# Reading the interface between a minibinder and a HIT domain-containing protein

We start with a 92-residue helical minibinder that rests its second and third helices against a HIT domain-containing protein, at a site made largely of loops.

The target: MSNLEAMSPDPSQTGDFASNSPAGRPVDPPPAPAAPEPAAIASGAAANDTIFGRILRGEIPCDAVYADDLCLAFRDVNPQAPVHLLVIPREALANLGDAGGQHRELLGHLLLVAAKVARQEGLEGWRTVINSGAEAGQTVFHLHVHVIGGRPLAWPPG

The starting binder: PSLEELLKRALKYAVDKYEDKEEILYAFMYYTRKIFKADPDVSEENREFANREFDILNEKVKVLPKEELIKAIEEVILLLVENYEEVKRRRQ

Predicted structure:
């Protein structure tokens, strides 16, 4: 255990809010969904050396909000809006340019998860963005779907 | 420990654990978010200030060698601490 993990006691990240309301026992709102367990985050080996590949292998930490056997969703460490999530496939695809027809169901799943995590954040509206290539601002070459919301979003994009 | 000490420890830990400058910056930003979350005196204004400084670091990481990037992060730590203290004074 690193000293930094000992210095960051964030109880909201442990999922320990299962207890009832302290005041008088009316029906409490359900607790927020628990963060995925570390083992669910670090499943399968992404075969790339990007930061997202390392996150998928559990070598670099992230603030995960959803995980399944196809994908991981987590908070961007440098958010551009009050809600800014990334949804990434576990399969190593650099961007949409590398996807083929065999990825149809995976790509559809990523978009459905993007909508799911947006609603879990309480968003009534959000924007999904996939940047493909350096000209479009891609800096990590592992496909990632941005989910951005929590403020009015301007048009045009870019 | 003070916010400055915690952020300096976060940087040292990231440097000790990771070799790549990009991974060091990512880990530092991640630990900063956790430190901020645990400190009730950190305001939304402080978080937005950090977001802007991190945007700058994300451009610098593309061009600076590792040692220069670490120095840039050290300078950002001081800016974050100054911003934290300034906002805290205004709220009192």

Every structure and binding change here comes from computation, and none has been observed in an experiment.

On the binder's helix 2, Tyr26, Met29 and Tyr30 cover a hydrophobic surface formed by the target's Ile51, Ile55, Ile60, Pro61, Cys62 and Val77. Polar contacts flank this patch, with binder Tyr18 and Glu23 on one side and helix 3 meeting the target's Asn78 to Gln80 loop on the other. We build each candidate on the best design so far, the reference, and compare the two.

## 1. D55T

Asp55, on binder helix 3, hydrogen-bonds to the target's Asn78 and Gln80. Replacing it with threonine is predicted to improve binding, and this candidate becomes the reference.

Thr55 keeps the bond to Asn78 but releases Gln80. As the pose shifts, binder Phe54 settles against Asn78, and binder Arg33 trades its hydrogen bond to target Val77 for packing. This loop may prefer a small, neutral partner to a carboxylate, which is costly to strip of water.

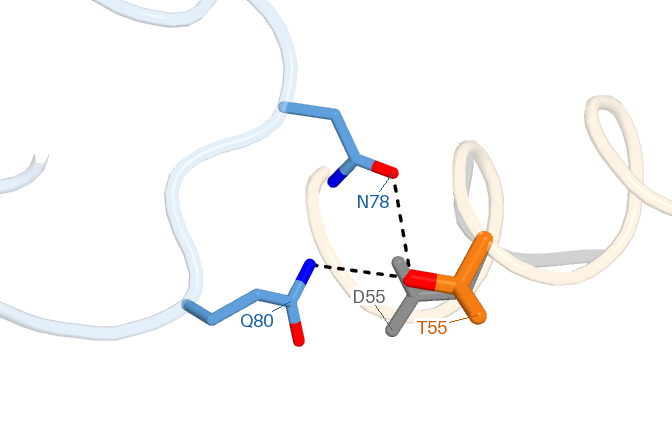
D55T beside target Asn78 and Gln80, with the old side chain in gray, the new one in orange and target residues in blue. The close-ups each come from a single predicted structure, whose polar contacts are dashed; the text follows the consensus of the predictions, so the two can differ.

## 2. E23W

Glu23, on binder helix 2, lies against the target's Ile51, Arg54 and Ile60 and forms a salt bridge with the arginine. Tryptophan here is expected to reduce affinity sharply, so we keep glutamate.

The indole touches the same residues, but the salt bridge is gone. Its bulk probably cannot compensate for leaving Arg54 without that polar partner.

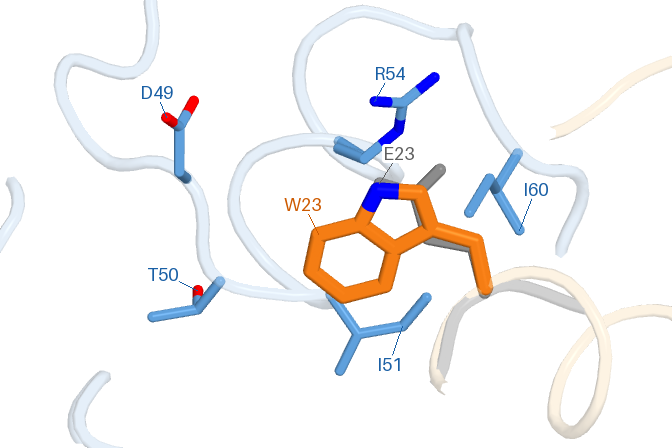
E23W near target Ile51, Arg54 and Ile60, with the old binder overlaid on the new pose.

## 3. E23H

Now the same glutamate, paired with target Arg54, becomes histidine. Predicted binding stays about level, and the reference stands.

His23 preserves the packing and hydrogen-bonds to Arg54, although binder Phe54 slips off target Asn78. Taken with the tryptophan result, this suggests that a polar link to Arg54 matters more than a negative charge as such.

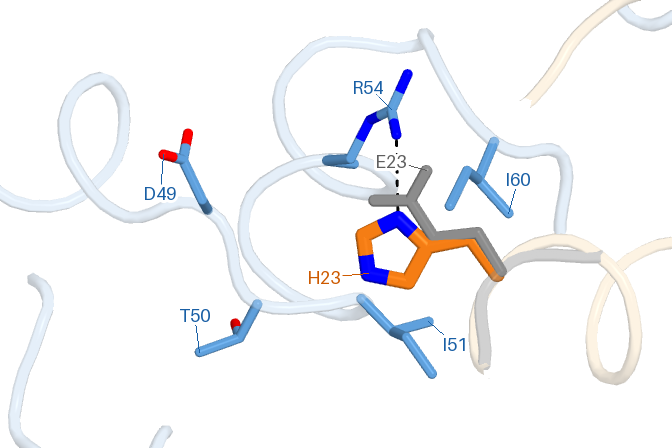
E23H near target Ile51, Arg54 and Ile60, with the old binder overlaid on the new pose.

## 4. D20E and N51H

The binder's Asp20 sits in a loop with no lasting target contact, while Asn51, on helix 3, rests on target Pro79 and hydrogen-bonds to its backbone. Together, the mutations are predicted to impair binding, and neither is kept.

Glu20 remains unengaged. His51 leaves Pro79 to pack and hydrogen-bond with target Asn78. Losing Pro79 is a plausible cause, though we cannot separate the two mutations.

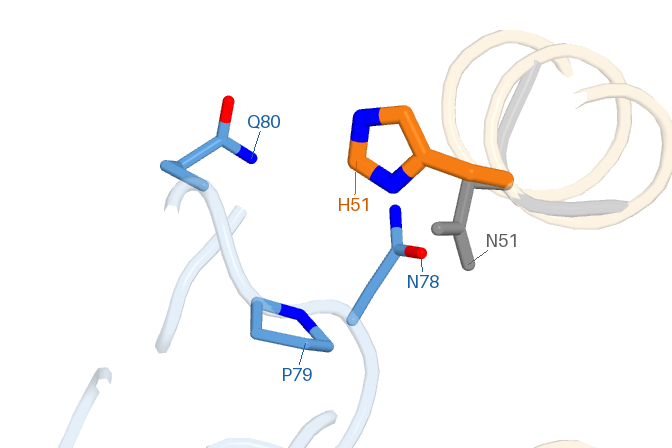
N51H beside target Asn78, Pro79 and Gln80, with the old binder overlaid on the new pose.

## 5. T55S and L69I

Binder Thr55 hydrogen-bonds to target Asn78, and Leu69, on helix 4, lies outside the interface. Expected affinity hardly moves with this pair, so the reference stays.

Ser55 holds the same bond, Ile69 stays off the target, and binder Tyr30 picks up target Asp63. The small hydroxyl side chain seems to be what counts at position 55, with or without threonine's methyl group.

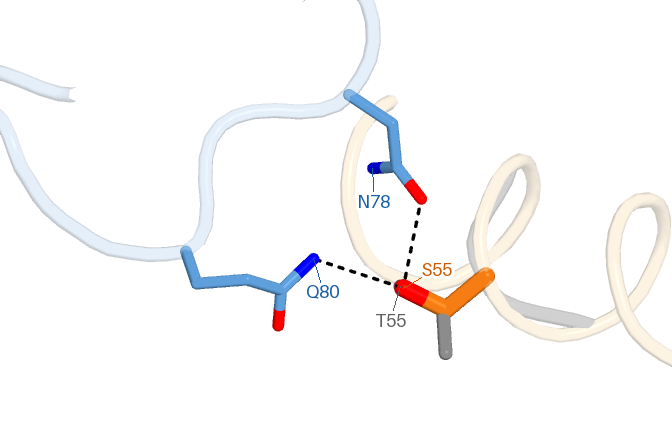
T55S beside target Asn78 and Gln80, with the old binder overlaid on the new pose.

## 6. N58D

Asn58, on binder helix 3, only grazes target Asn78. The change to aspartate is expected to reduce affinity, and we set it aside.

Asp58 actually gains a hydrogen bond to Asn78. But binder Phe54 loses its packing there, and binder Arg33 reverts to bonding with the backbone of target Val77. We saw that arrangement with Asp55, which hints again that acids suit this loop poorly.

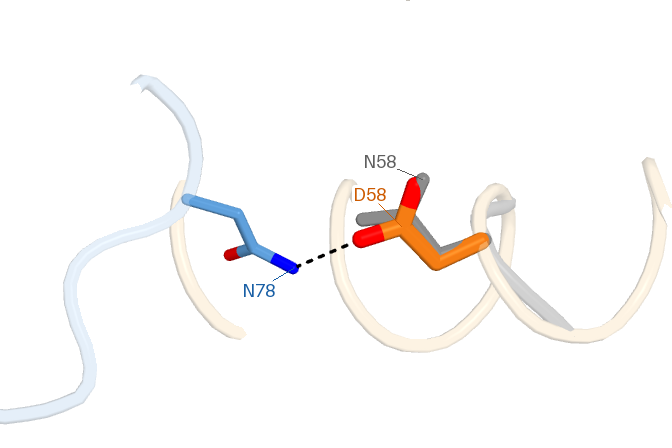
N58D beside target Asn78, with the old binder overlaid on the new pose.

## 7. R33N

Arg33, on binder helix 2, leans on the target's Val77 and Pro79. Asparagine is predicted to improve binding, so R33N joins D55T in the reference.

Asn33 gives up that packing for a hydrogen bond to the Val77 backbone. Arginine makes such a bond in some poses too, but a short, neutral amide may do so at less cost in lost flexibility and buried charge.

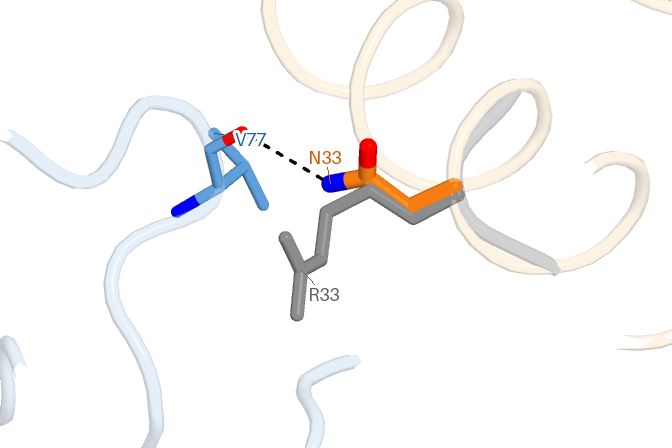
R33N beside target Val77, with the old binder overlaid on the new pose.

## 8. N51G and K62R

On binder helix 3, Asn51 now rests on target Pro79 and bonds to Asn78 through its own backbone, while Lys62 just brushes target Thr139. This candidate is predicted to impair binding and goes no further.

Arg62 is as peripheral as the lysine. Gly51 keeps the backbone bond but loses Pro79. Hydrogen bonds also vanish from binder Tyr26 to target Pro61, and from binder Asn58 and the Thr55 backbone to Asn78. Glycine may loosen the helix as well as remove packing, though its effect is not isolated.

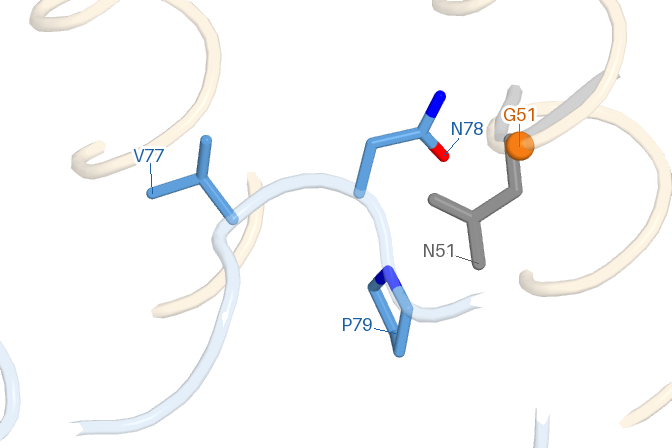
N51G beside target Val77, Asn78 and Pro79.

## 9. F54I

Phe54, on binder helix 3, lies against target Asn78. Isoleucine in its place is expected to reduce affinity, so phenylalanine stays.

Ile54 still touches Asn78, but the binder's Thr55 backbone loses its bond to that residue. A side chain branched so close to the backbone may fit this helical position awkwardly.

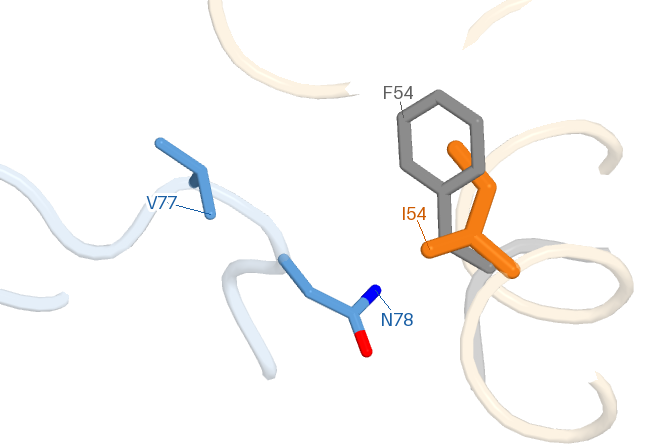
F54I beside target Val77 and Asn78.

## 10. E22I

Glu22, on binder helix 2, makes only glancing contact with target Ile51. With isoleucine, predicted binding is essentially unchanged, and we keep the reference.

Ile22 finds no stable partner, so the added hydrophobic surface apparently goes unused.

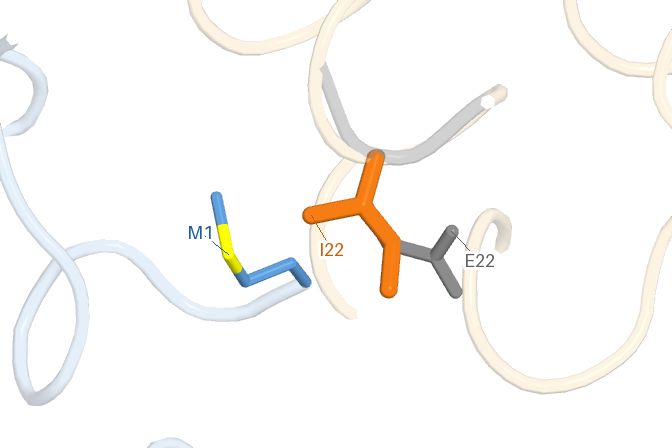
E22I and target Met1, with the old binder overlaid on the new pose.

## 11. K34L and E44V

Neither Lys34 on binder helix 2 nor Glu44 on helix 3 engages the target consistently. The pair leaves expected affinity much as it was and is not carried forward.

Leu34 and Val44 stay out of contact too, which probably explains why removing these charges matters so little.

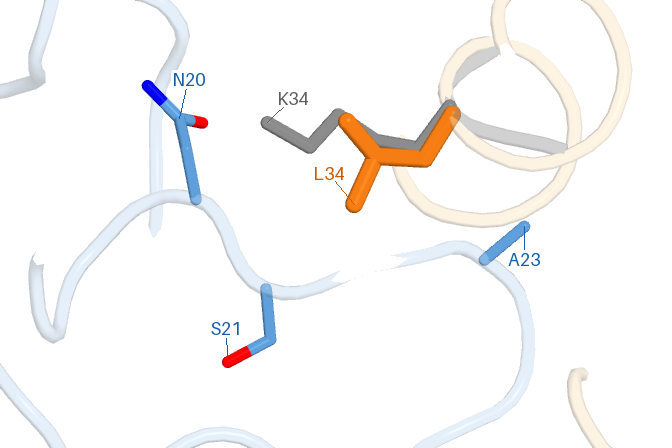
K34L and target Asn20, Ser21 and Ala23, with the old binder overlaid on the new pose.

## 12. F54L

We return to binder Phe54, against target Asn78, this time with leucine. The prediction is for little change in binding, and the reference holds.

Leu54 scarcely reaches Asn78, while binder Met29 moves onto it. Binder Asn58 and the Thr55 backbone lose their bonds there, so the Thr55 loss alone cannot explain the isoleucine result. Perhaps leucine suits the helix better, or Met29 compensates.

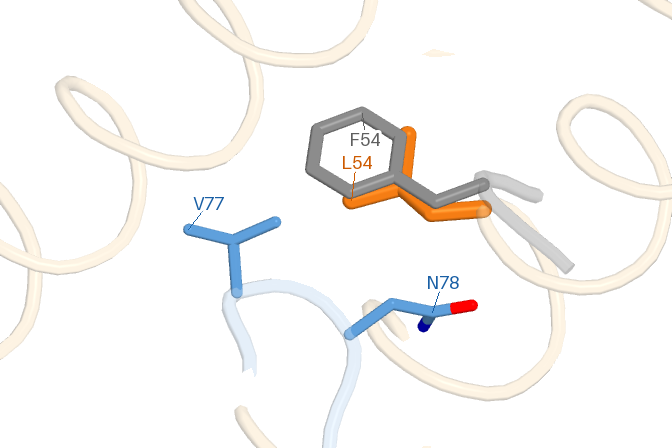
F54L beside target Val77 and Asn78.

## 13. L6V

Leu6, on binder helix 1, has no persistent target contact. Valine makes no appreciable difference to predicted binding, so leucine remains.

Val6 is also unengaged. In the shifted pose, binder Tyr13 meets target Pro9 and Pro11, and binder Asn51 gains a hydrogen bond to Asn78. Notice that extra contacts need not bring a better prediction.

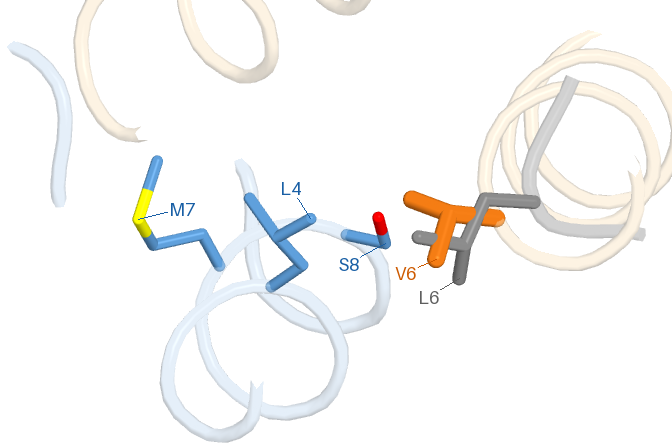
L6V with target Leu4, Met7 and Ser8.

## 14. R9A and A27V

Arg9, on binder helix 1, skims target Leu4, and Ala27, on helix 2, has no regular contact. The combination is expected to enhance affinity, and both mutations enter the reference.

Ala9 sits clear of the target, while Val27 lightly touches the target's Ile60 and Pro61. Valine may fill out the hydrophobic patch, or removing arginine may help. Such faint contacts do not settle which mutation is responsible.

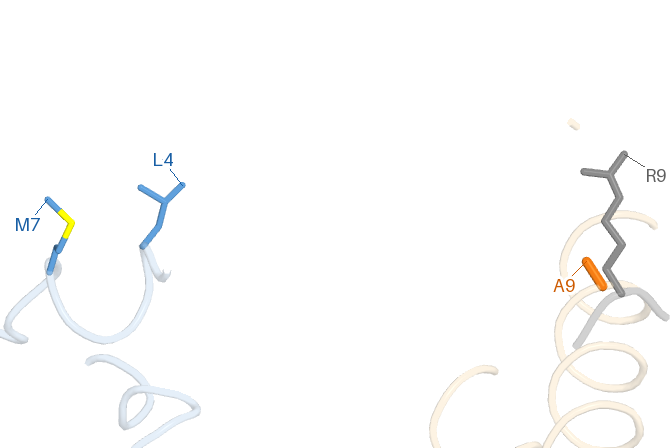
R9A with target Leu4 and Met7.

## 15. E22D and K62D

Binder Glu22 and Lys62 lie at the rim, just reaching target Ile51 and Thr139 respectively. With aspartate at both, predicted affinity is about the same, and the reference is retained.

Asp22 still grazes Ile51, Asp62 loses touch, and binder Thr55 gains a hydrogen bond to target Gln80. Both rim positions appear tolerant.

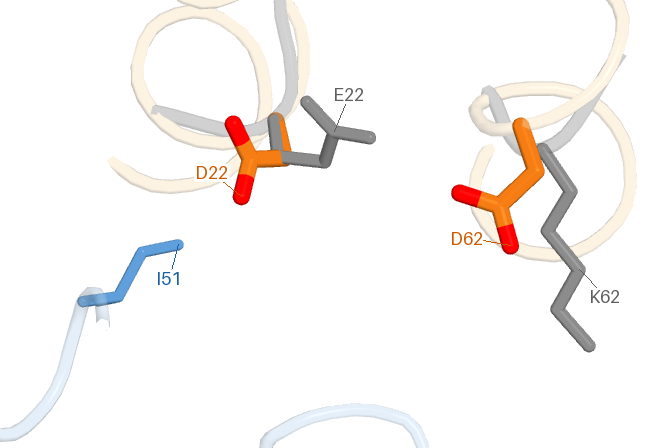
E22D and K62D with target Ile51, the old binder overlaid on the new pose.

## What this target wants from a binder

The best design is candidate 14, which carries R9A, A27V, R33N and D55T. It is predicted to bind far better than the start, with a confidently modelled interface.

Its sequence: PSLEELLKAALKYAVDKYEDKEEILYVFMYYTNKIFKADPDVSEENREFANREFTILNEKVKVLPKEELIKAIEEVILLLVENYEEVKRRRQ

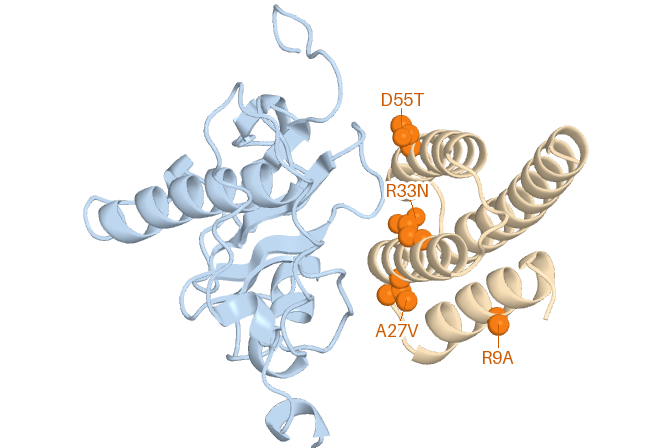
The final complex, with the target in pale blue, the binder in pale orange and side chains that differ from the start as orange spheres.

The predictions favor an aromatic and hydrophobic face on helix 2. Binder Tyr26, Met29, Tyr30 and Tyr31 cover the target patch around Ile60, Pro61 and Val77, with Tyr18 alongside, although none of these is varied here. Beside them, binder position 23 does best with a polar partner for target Arg54, either glutamate or histidine.

Along the target's Val77 to Gln80 loop, the predictions favor compact, neutral hydrogen-bonding residues on the binder: asparagine at 33 and 58, threonine or serine at 55, and probably asparagine at 51 to cover Pro79. Position 54 accepts phenylalanine or leucine. Ala9 and Val27 are supported only as a pair.

They argue against tryptophan at binder position 23, isoleucine at 54 and aspartate at 55 or 58, and they show no benefit from the hydrophobic replacements at 22, 34 and 44, which find nothing on the target to hold.